# Mutations in a helical minibinder against a DUF4259 protein

The target was a DUF4259 domain-containing protein from Streptomycetaceae.

Target sequence: MGKWGYKPFENDTAADFSGDLDEAPESERLELLRAALSAVAASDGHVDAGRAEVAIAAAAVVARDFPDGEQFQSAVCGPTQSIPPVPSDFVTLAARAVDRLLDGDNDLSDDWSGEVEGERWNGTLRCLSRVLSGEQTDSPEKLW

Starting binder, 72 residues: SEEEEEFEEEEELIFRRMIYAAPWLIRRYRKKRRRSSNGEEVFEEFIRKLRAMIREAIEALIELMIRRLLAQ

A model of the two together, with the target as the first chain:
Amino acid sequence: MGKWGYKPFENDTAADFSGDLDEAPESERLELLRAALSAVAASDGHVDAGRAEVAIAAAAVVARDFPDGEQFQSAVCGPTQSIPPVPSDFVTLAARAVDRLLDGDNDLSDDWSGEVEGERWNGTLRCLSRVLSGEQTDSPEKLW
Amino acid sequence: SEEEEEFEEEEELIFRRMIYAAPWLIRRYRKKRRRSSNGEEVFEEFIRKLRAMIREAIEALIELMIRRLLAQ
Repeated sequence: MGKWGYKPFENDTAADFSGDLDEAPESERLELLRAALSAVAASDGHVDAGRAEVAIAAAAVVARDFPDGEQFQSAVCGPTQSIPPVPSDFVTLAARAVDRLLDGDNDLSDDWSGEVEGERWNGTLRCLSRVLSGEQTDSPEKLW
Repeated sequence: SEEEEEFEEEEELIFRRMIYAAPWLIRRYRKKRRRSSNGEEVFEEFIRKLRAMIREAIEALIELMIRRLLAQ
């Protein structure tokens, strides 16, 4: 799996998911988001890296309309087509998915645990969870 | 020094972002070109995204260079 950073769209899997959203009919885009989030939020077993990356990307899309959600977006590798208004229960689902990945038992957190940038990955997910919860972030980081 | 190693790591991350994101953009462009009846529009979108990626990298490198000089 190609990845170039720790932010939500900085890998091939997330970027391909954004392309899938753009190519899907508008009426199907919410279900793609829901399915991606549910695959992780509802999981009581080990989560593979692919599902983890797709869920993080979907959570970032859900966060786009929140204060401080822009930090998670990507003009290059993120979705560019309109997303219908996201139902409020997707916000809860997204936060659950992110928190599930922070709790471990997934390939992605395992891969990052030995890396120098692993704390930045964890920090990104914590910030995403806080934004989805409606909490004020103290100091939004620049994406660059 | 430890600070210099951190700057070098940030620089490497910026280059890594370019090195891996560009191939993805190219693969996406080729896929869209094969599927689209409007190749000019697909090419223009690809160029816009490529320009945005390069601009972001240049801006990040300039900002890093300034921080590095101010830390000396």

The target site combined an acidic helical stretch, carrying D12, D16, D22 and E23, with loops presenting the hydrophobic side chains of W4, V76 and C77. The starting binder faced it mainly through its first helix. All structures and binding outcomes described here were computed, and none came from an assay.

Each candidate was a mutated copy of the best binder so far, called the reference, and was compared with it.

## 1. Positions 20, 21 and 27

Following Y to F at position 20, A to G at position 21 and R to Q at position 27, the target was predicted to be bound worse than by the reference. Binder Y20 and A21 had rested against target W4, and binder R27 had formed a salt bridge with target D12. The candidate could not be placed reliably, so the effects of losing a hydroxyl, a methyl and a positive charge could not be separated.

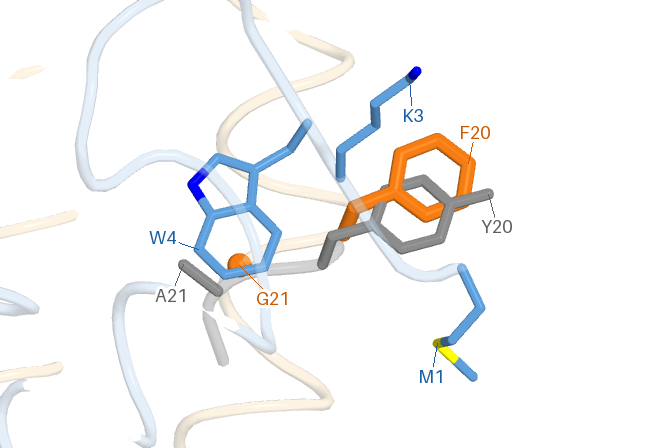
Y to F at position 20 and A to G at position 21 near target M1, K3 and W4, with old side chains gray, new ones orange and target residues blue. Only one of the repeated predictions is pictured each time, with dashes for its possible hydrogen bonds; a bond that most other predictions lack is treated as absent in the text.

## 2. Position 27

Predicted binding after R to K at position 27 was about the same. The salt bridge to target D12 gave way to a glancing contact with target D16. Lysine kept a positive charge near this acidic patch, which may have been sufficient. The reference was unchanged.

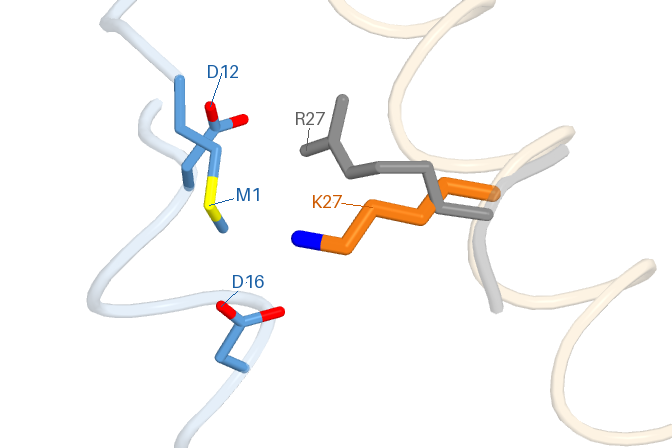
R to K at position 27, with target M1, D12 and D16.

## 3. Position 56

By the model's reckoning, the candidate with E to D at position 56 bound about as well as the reference. Binder E56, on the second helix, had only grazed target V76, so shortening it probably put little at stake. The candidate's own placement was uncertain, and it was not kept.

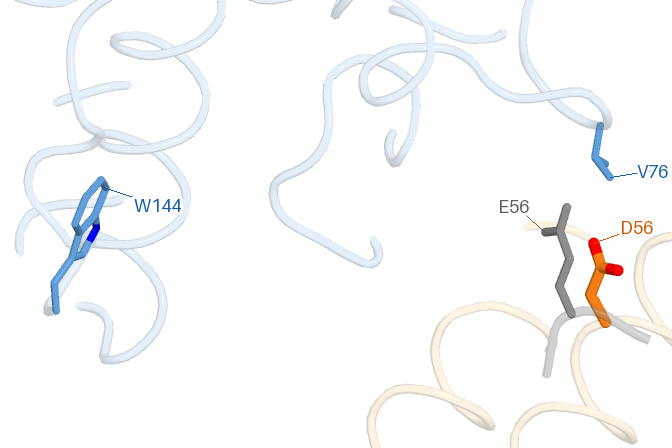
E to D at position 56, with target V76 and W144.

## 4. Positions 17 and 24

For R to H at position 17 with W to Y at position 24, the prediction was a drop in binding. Binder R17 had lain against target W4 and paired with target E10, though close to the like charge of target K7. Binder W24 had covered target A15 and C77 and hydrogen-bonded to target D16. The smaller replacements may have failed to reproduce these contacts, but no dependable structure showed which mattered. Both were discarded.

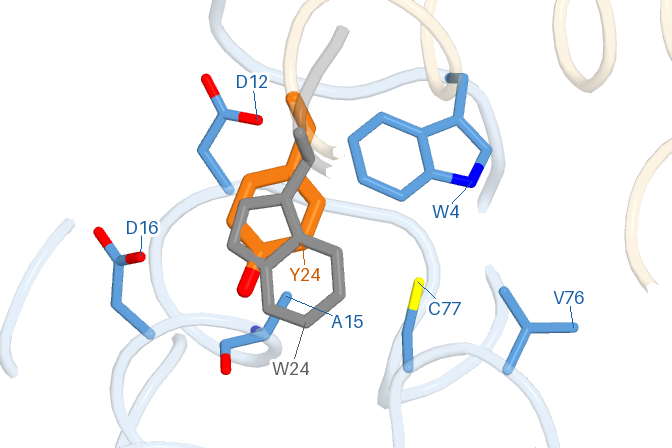
W to Y at position 24, with target W4, D12, A15, D16, V76 and C77.

## 5. Position 20

Following Y to I at position 20, the target was expected to be bound less well, and the reference stood. Binder Y20 had leaned on target W4. Isoleucine branches close to the backbone and may have fitted poorly beside that ring, although the candidate yielded no reliable complex to confirm this.

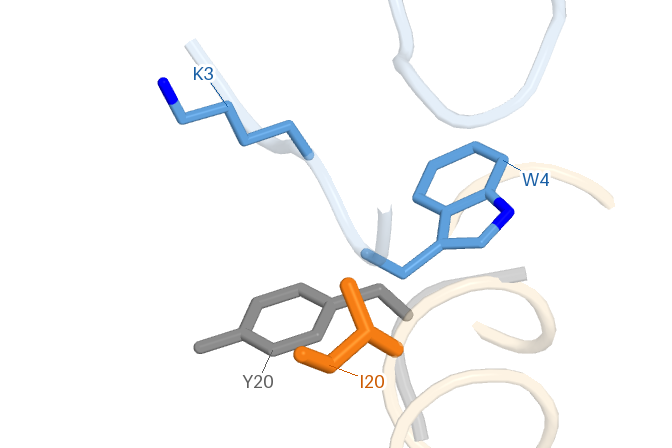
Y to I at position 20, with target K3 and W4.

## 6. Positions 27, 31 and 49

Computed binding after R to K at position 27, K to N at position 31 and K to T at position 49 was weaker. Binder R27 had paired with target D12, binder K31 had brushed target E23, and binder K49 had just reached target A75, V76 and T80. The new contacts could not be established. Because lysine at position 27 had been tolerated alone, removing positive charge at the other positions was a plausible cause. The candidate was set aside.

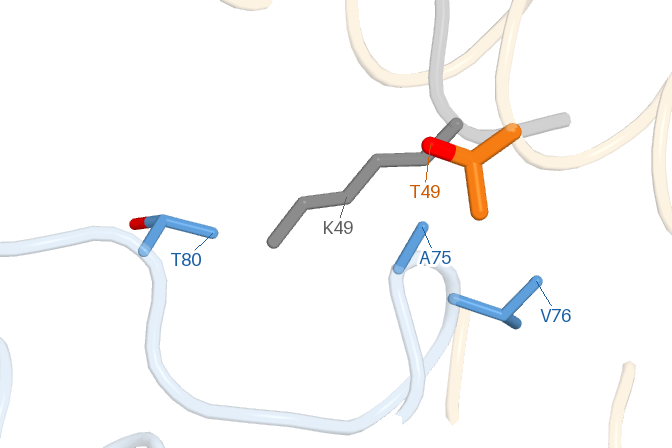
K to T at position 49, with target A75, V76 and T80.

## 7. Position 25

The model rated the candidate with L to I at position 25 about as good a binder as the reference. Both side chains packed against target V76, suggesting that this hydrophobic contact tolerated different branching at equal size. Leucine was retained.

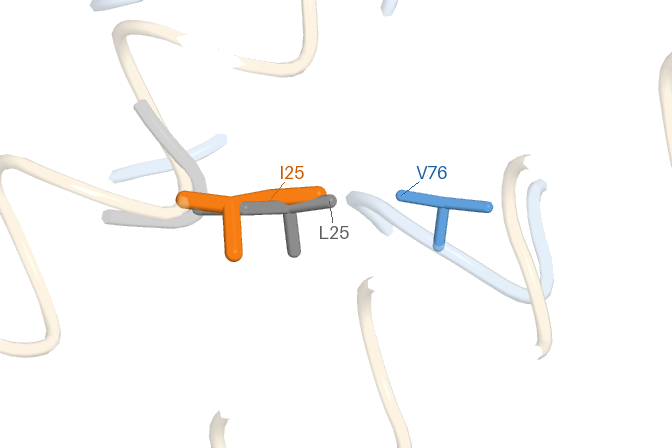
L to I at position 25, with target V76.

## 8. Positions 16 and 63

For R to K at position 16 with E to L at position 63, predicted binding was essentially flat. Binder R16 had contacted target W4 and formed a salt bridge with target E117, whereas binder E63 had no lasting partner on the target. Conserving the charge at position 16 may have limited the effect, but the candidate's binding geometry was unresolved. Neither mutation was kept.

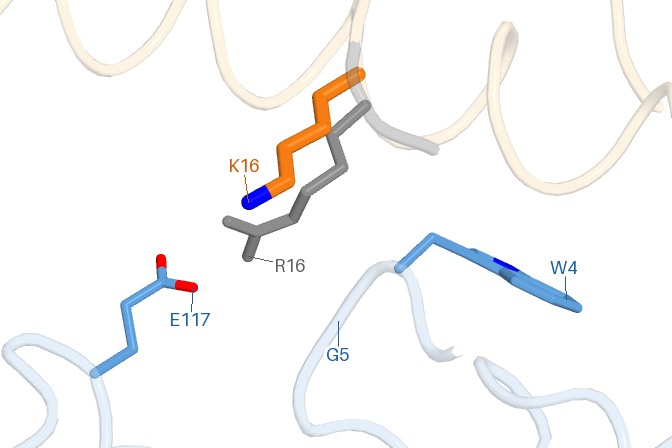
R to K at position 16, with target W4, G5 and E117.

## 9. Position 20

Following Y to G at position 20, the target was predicted to be bound far better than by the reference. Glycine made only faint contact with target W4, where tyrosine had packed, while binder W24 gained packing against target D12.

Glycine usually destabilizes a helix, so the benefit probably lay in the space it freed, which may have let the helix settle around target W4. Isoleucine, bulky near the backbone, and phenylalanine would not have offered that room. This candidate became the reference.

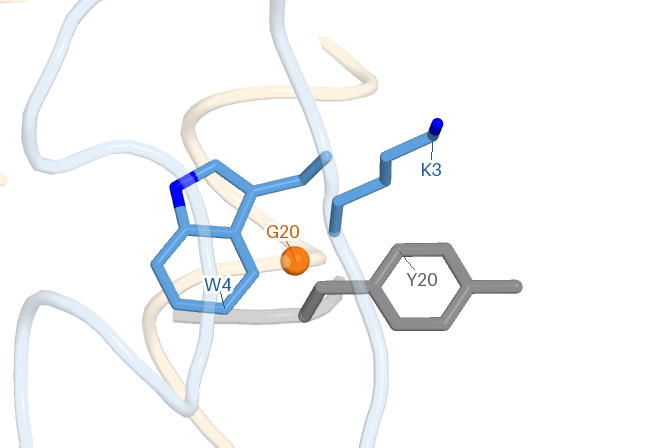
Y to G at position 20, with target K3 and W4.

## 10. Position 12

Modelled binding after E to R at position 12 was about the same. Neither side chain held a contact with the target, so added positive charge at this point on the first helix appeared to offer little, despite the acidic site. The mutation was not carried forward.

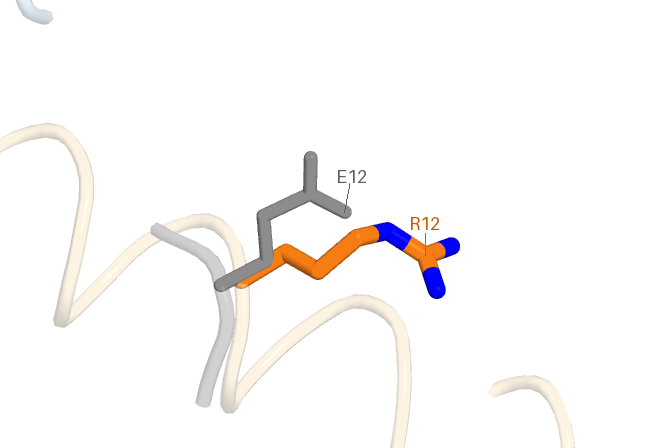
E to R at position 12, with no target residue near enough to be drawn.

## 11. Position 49

By the model's reckoning, K to R at position 49 made a stronger binder than the reference. Lysine had only skimmed target A75, V76, G78 and T80. Arginine reached from the second helix to form a salt bridge with target D22, hydrogen-bond to the backbone of target V76 and G78, and pack against that valine.

The charge was unchanged, so the gain probably came from arginine's broad guanidinium group, which can donate hydrogen bonds in several directions. Elsewhere, binder R17 gained a hydrogen bond to target Y6 but neared the like charge of target R120, as binder E45 did with target D22. The candidate became the reference.

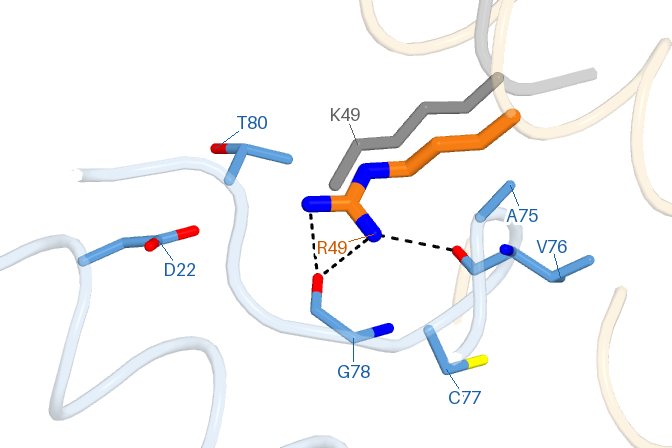
K to R at position 49, with target D22, A75, V76, C77, G78 and T80.

## 12. Positions 32 and 53

For K to R at position 32 with M to L at position 53, the prediction was a rise in binding. Binder position 32 had no persistent target contact before or after, and binder L53 sat against target V76 as methionine had. Binder R17 moved away from the like charge of target K7 but lost its hydrogen bond to target Y6, and binder W24 lost its packing with target D12. These contacts did not clearly explain the gain. Both mutations entered the reference.

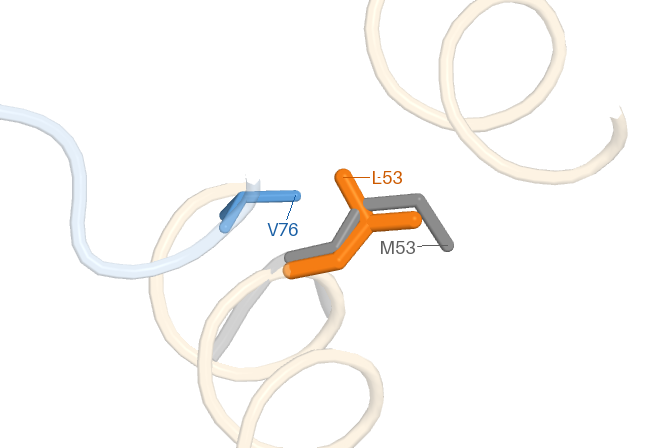
M to L at position 53, with target V76.

## 13. Positions 21 and 56

Following A to E at position 21 and E to K at position 56, the target was expected to be bound about as well as before. Binder E21 kept alanine's packing with target W4, added a hydrogen bond to it and reached target V76 and C77, but lay near the negative charge of target E10. Binder position 56 still only grazed target V76.

Among other shifts, target E117 exchanged its salt bridge with binder R17 for one with binder R16, and binder K31 lost its bridge to target E23. Gains and losses may have cancelled, and the reference stood.

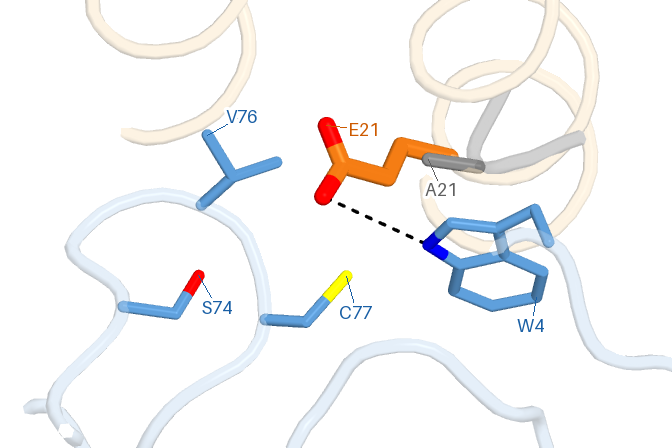
A to E at position 21, with target W4, S74, V76 and C77.

## 14. Positions 25, 49 and 52

Predicted binding after L to F at position 25, R to Q at position 49 and A to M at position 52 was far weaker. Binder F25 still met target V76, and binder M52 extended alanine's contact with target A75 to V76. Binder Q49, however, kept none of arginine's links to target D22, V76 and G78. That loss was the likeliest cause, although crowding by the larger hydrophobic side chains could not be excluded. The candidate was rejected.

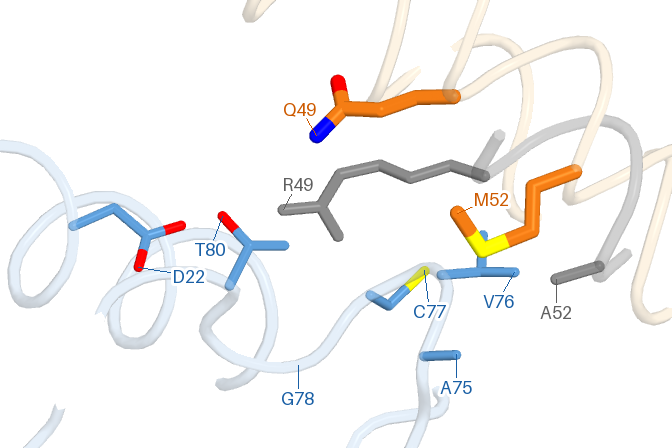
R to Q at position 49 and A to M at position 52, with target D22, A75, V76, C77, G78 and T80.

## 15. Positions 16 and 52

The model rated the candidate with R to L at position 16 and A to W at position 52 a far weaker binder. Binder R16 had lain against target W4 and hydrogen-bonded to the backbone of target K3, while binder A52 had fitted against target A75. A leucine side chain cannot make that bond, and tryptophan may have been too large for its place. Without a trustworthy complex, both explanations remained tentative. Neither mutation was kept.

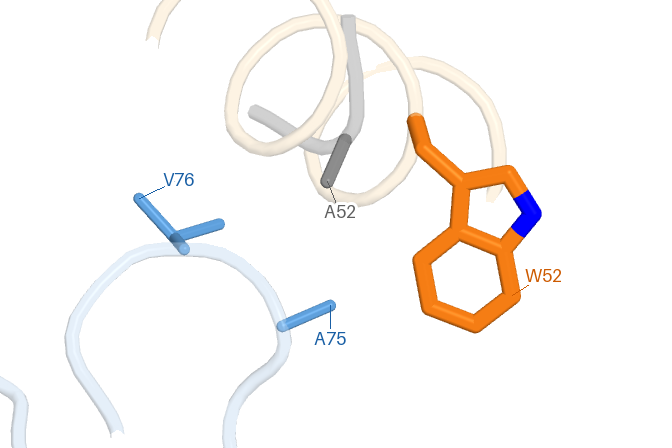
A to W at position 52, laid onto the reference's pose, with target A75 and V76.

## 16. Positions 17, 23 and 36

For R to V at position 17, P to M at position 23 and S to T at position 36, computed binding went up. Binder R17 had contacted target W4 and paired with target E117, whereas valine packed against target E10. Binder L13 gained contact with target Y6, and target W4 gained a backbone hydrogen bond from binder R16 and packing from binder W24. Salt bridges from binder R28 and K31 to target D22 and E23, respectively, were lost, as was packing between binder A52 and target A75.

Binder positions 23 and 36, the latter in a loop, had no stable target contact in either design. Replacing proline may nevertheless have regularized the first helix. No mutation could be credited alone, and all were carried forward.

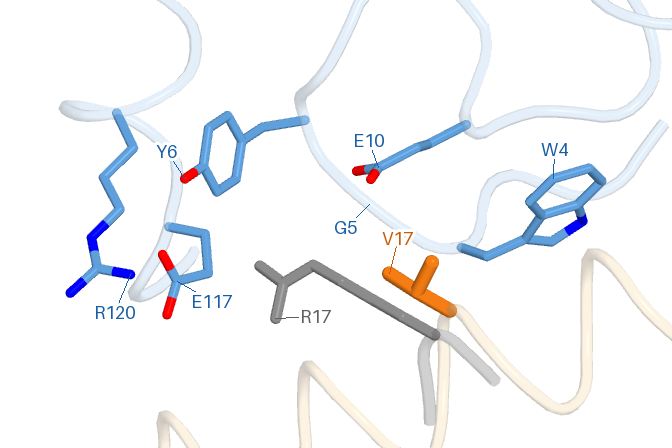
R to V at position 17, with target W4, G5, Y6, E10, E117 and R120.

## 17. Position 52

Following A to R at position 52, the target was predicted to be bound about as well as by the reference. Alanine had scarcely reached target V76, while arginine packed against target A75 and V76. Binder R49 lost its hydrogen bond to the backbone of target G78, which may have offset the added packing. Alanine was retained.

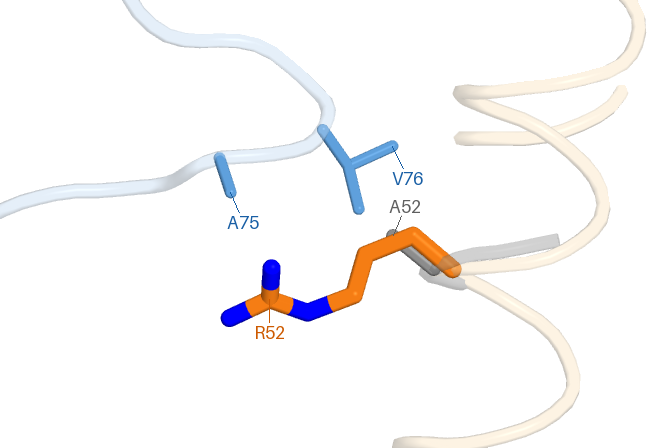
A to R at position 52, with target A75 and V76.

## Final design and the target's preferences

Candidate 16 was the best overall and was predicted to bind far better than the starting binder. It had acquired V17, G20, M23, R32, T36, R49 and L53.

Final sequence: SEEEEEFEEEEELIFRVMIGAAMWLIRRYRKRRRRTSNGEEVFEEFIRRLRALIREAIEALIELMIRRLLAQ

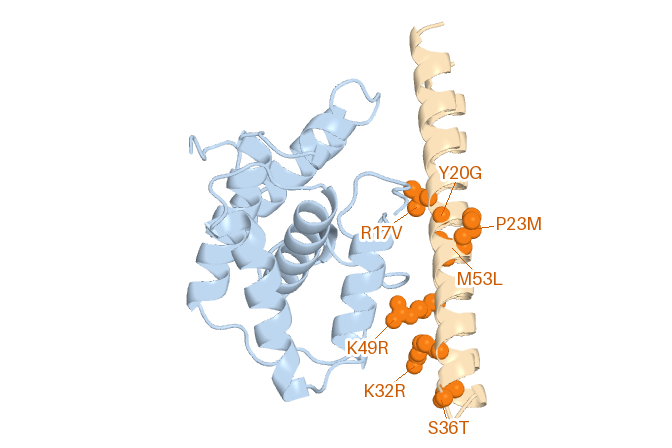
The final complex, with the target pale blue, the binder pale orange and side chains that differ from the start shown as orange spheres.

The predictions favored a close fit around target W4, with glycine at binder position 20 and packing from binder R16, A21 and W24. That tryptophan also covered target A15 and C77 and hydrogen-bonded to target D16. Aliphatic side chains met the target loops: binder L13 and V17 against target Y6 and E10, respectively, and binder L25 and L53 against target V76.

They also favored positive side chains within reach of the acidic helix. Binder R27 paired with target D12 and D16, and binder R28 and R35 with target E23. Lysine was tolerated at position 27, but position 49 preferred arginine, which joined target D22 to the neighboring loop backbone.

The predictions disfavored isoleucine at position 20. On the less certain evidence of combined mutations, they also argued against a neutral residue at position 49, tyrosine at position 24, leucine at position 16 and large hydrophobic residues at position 52.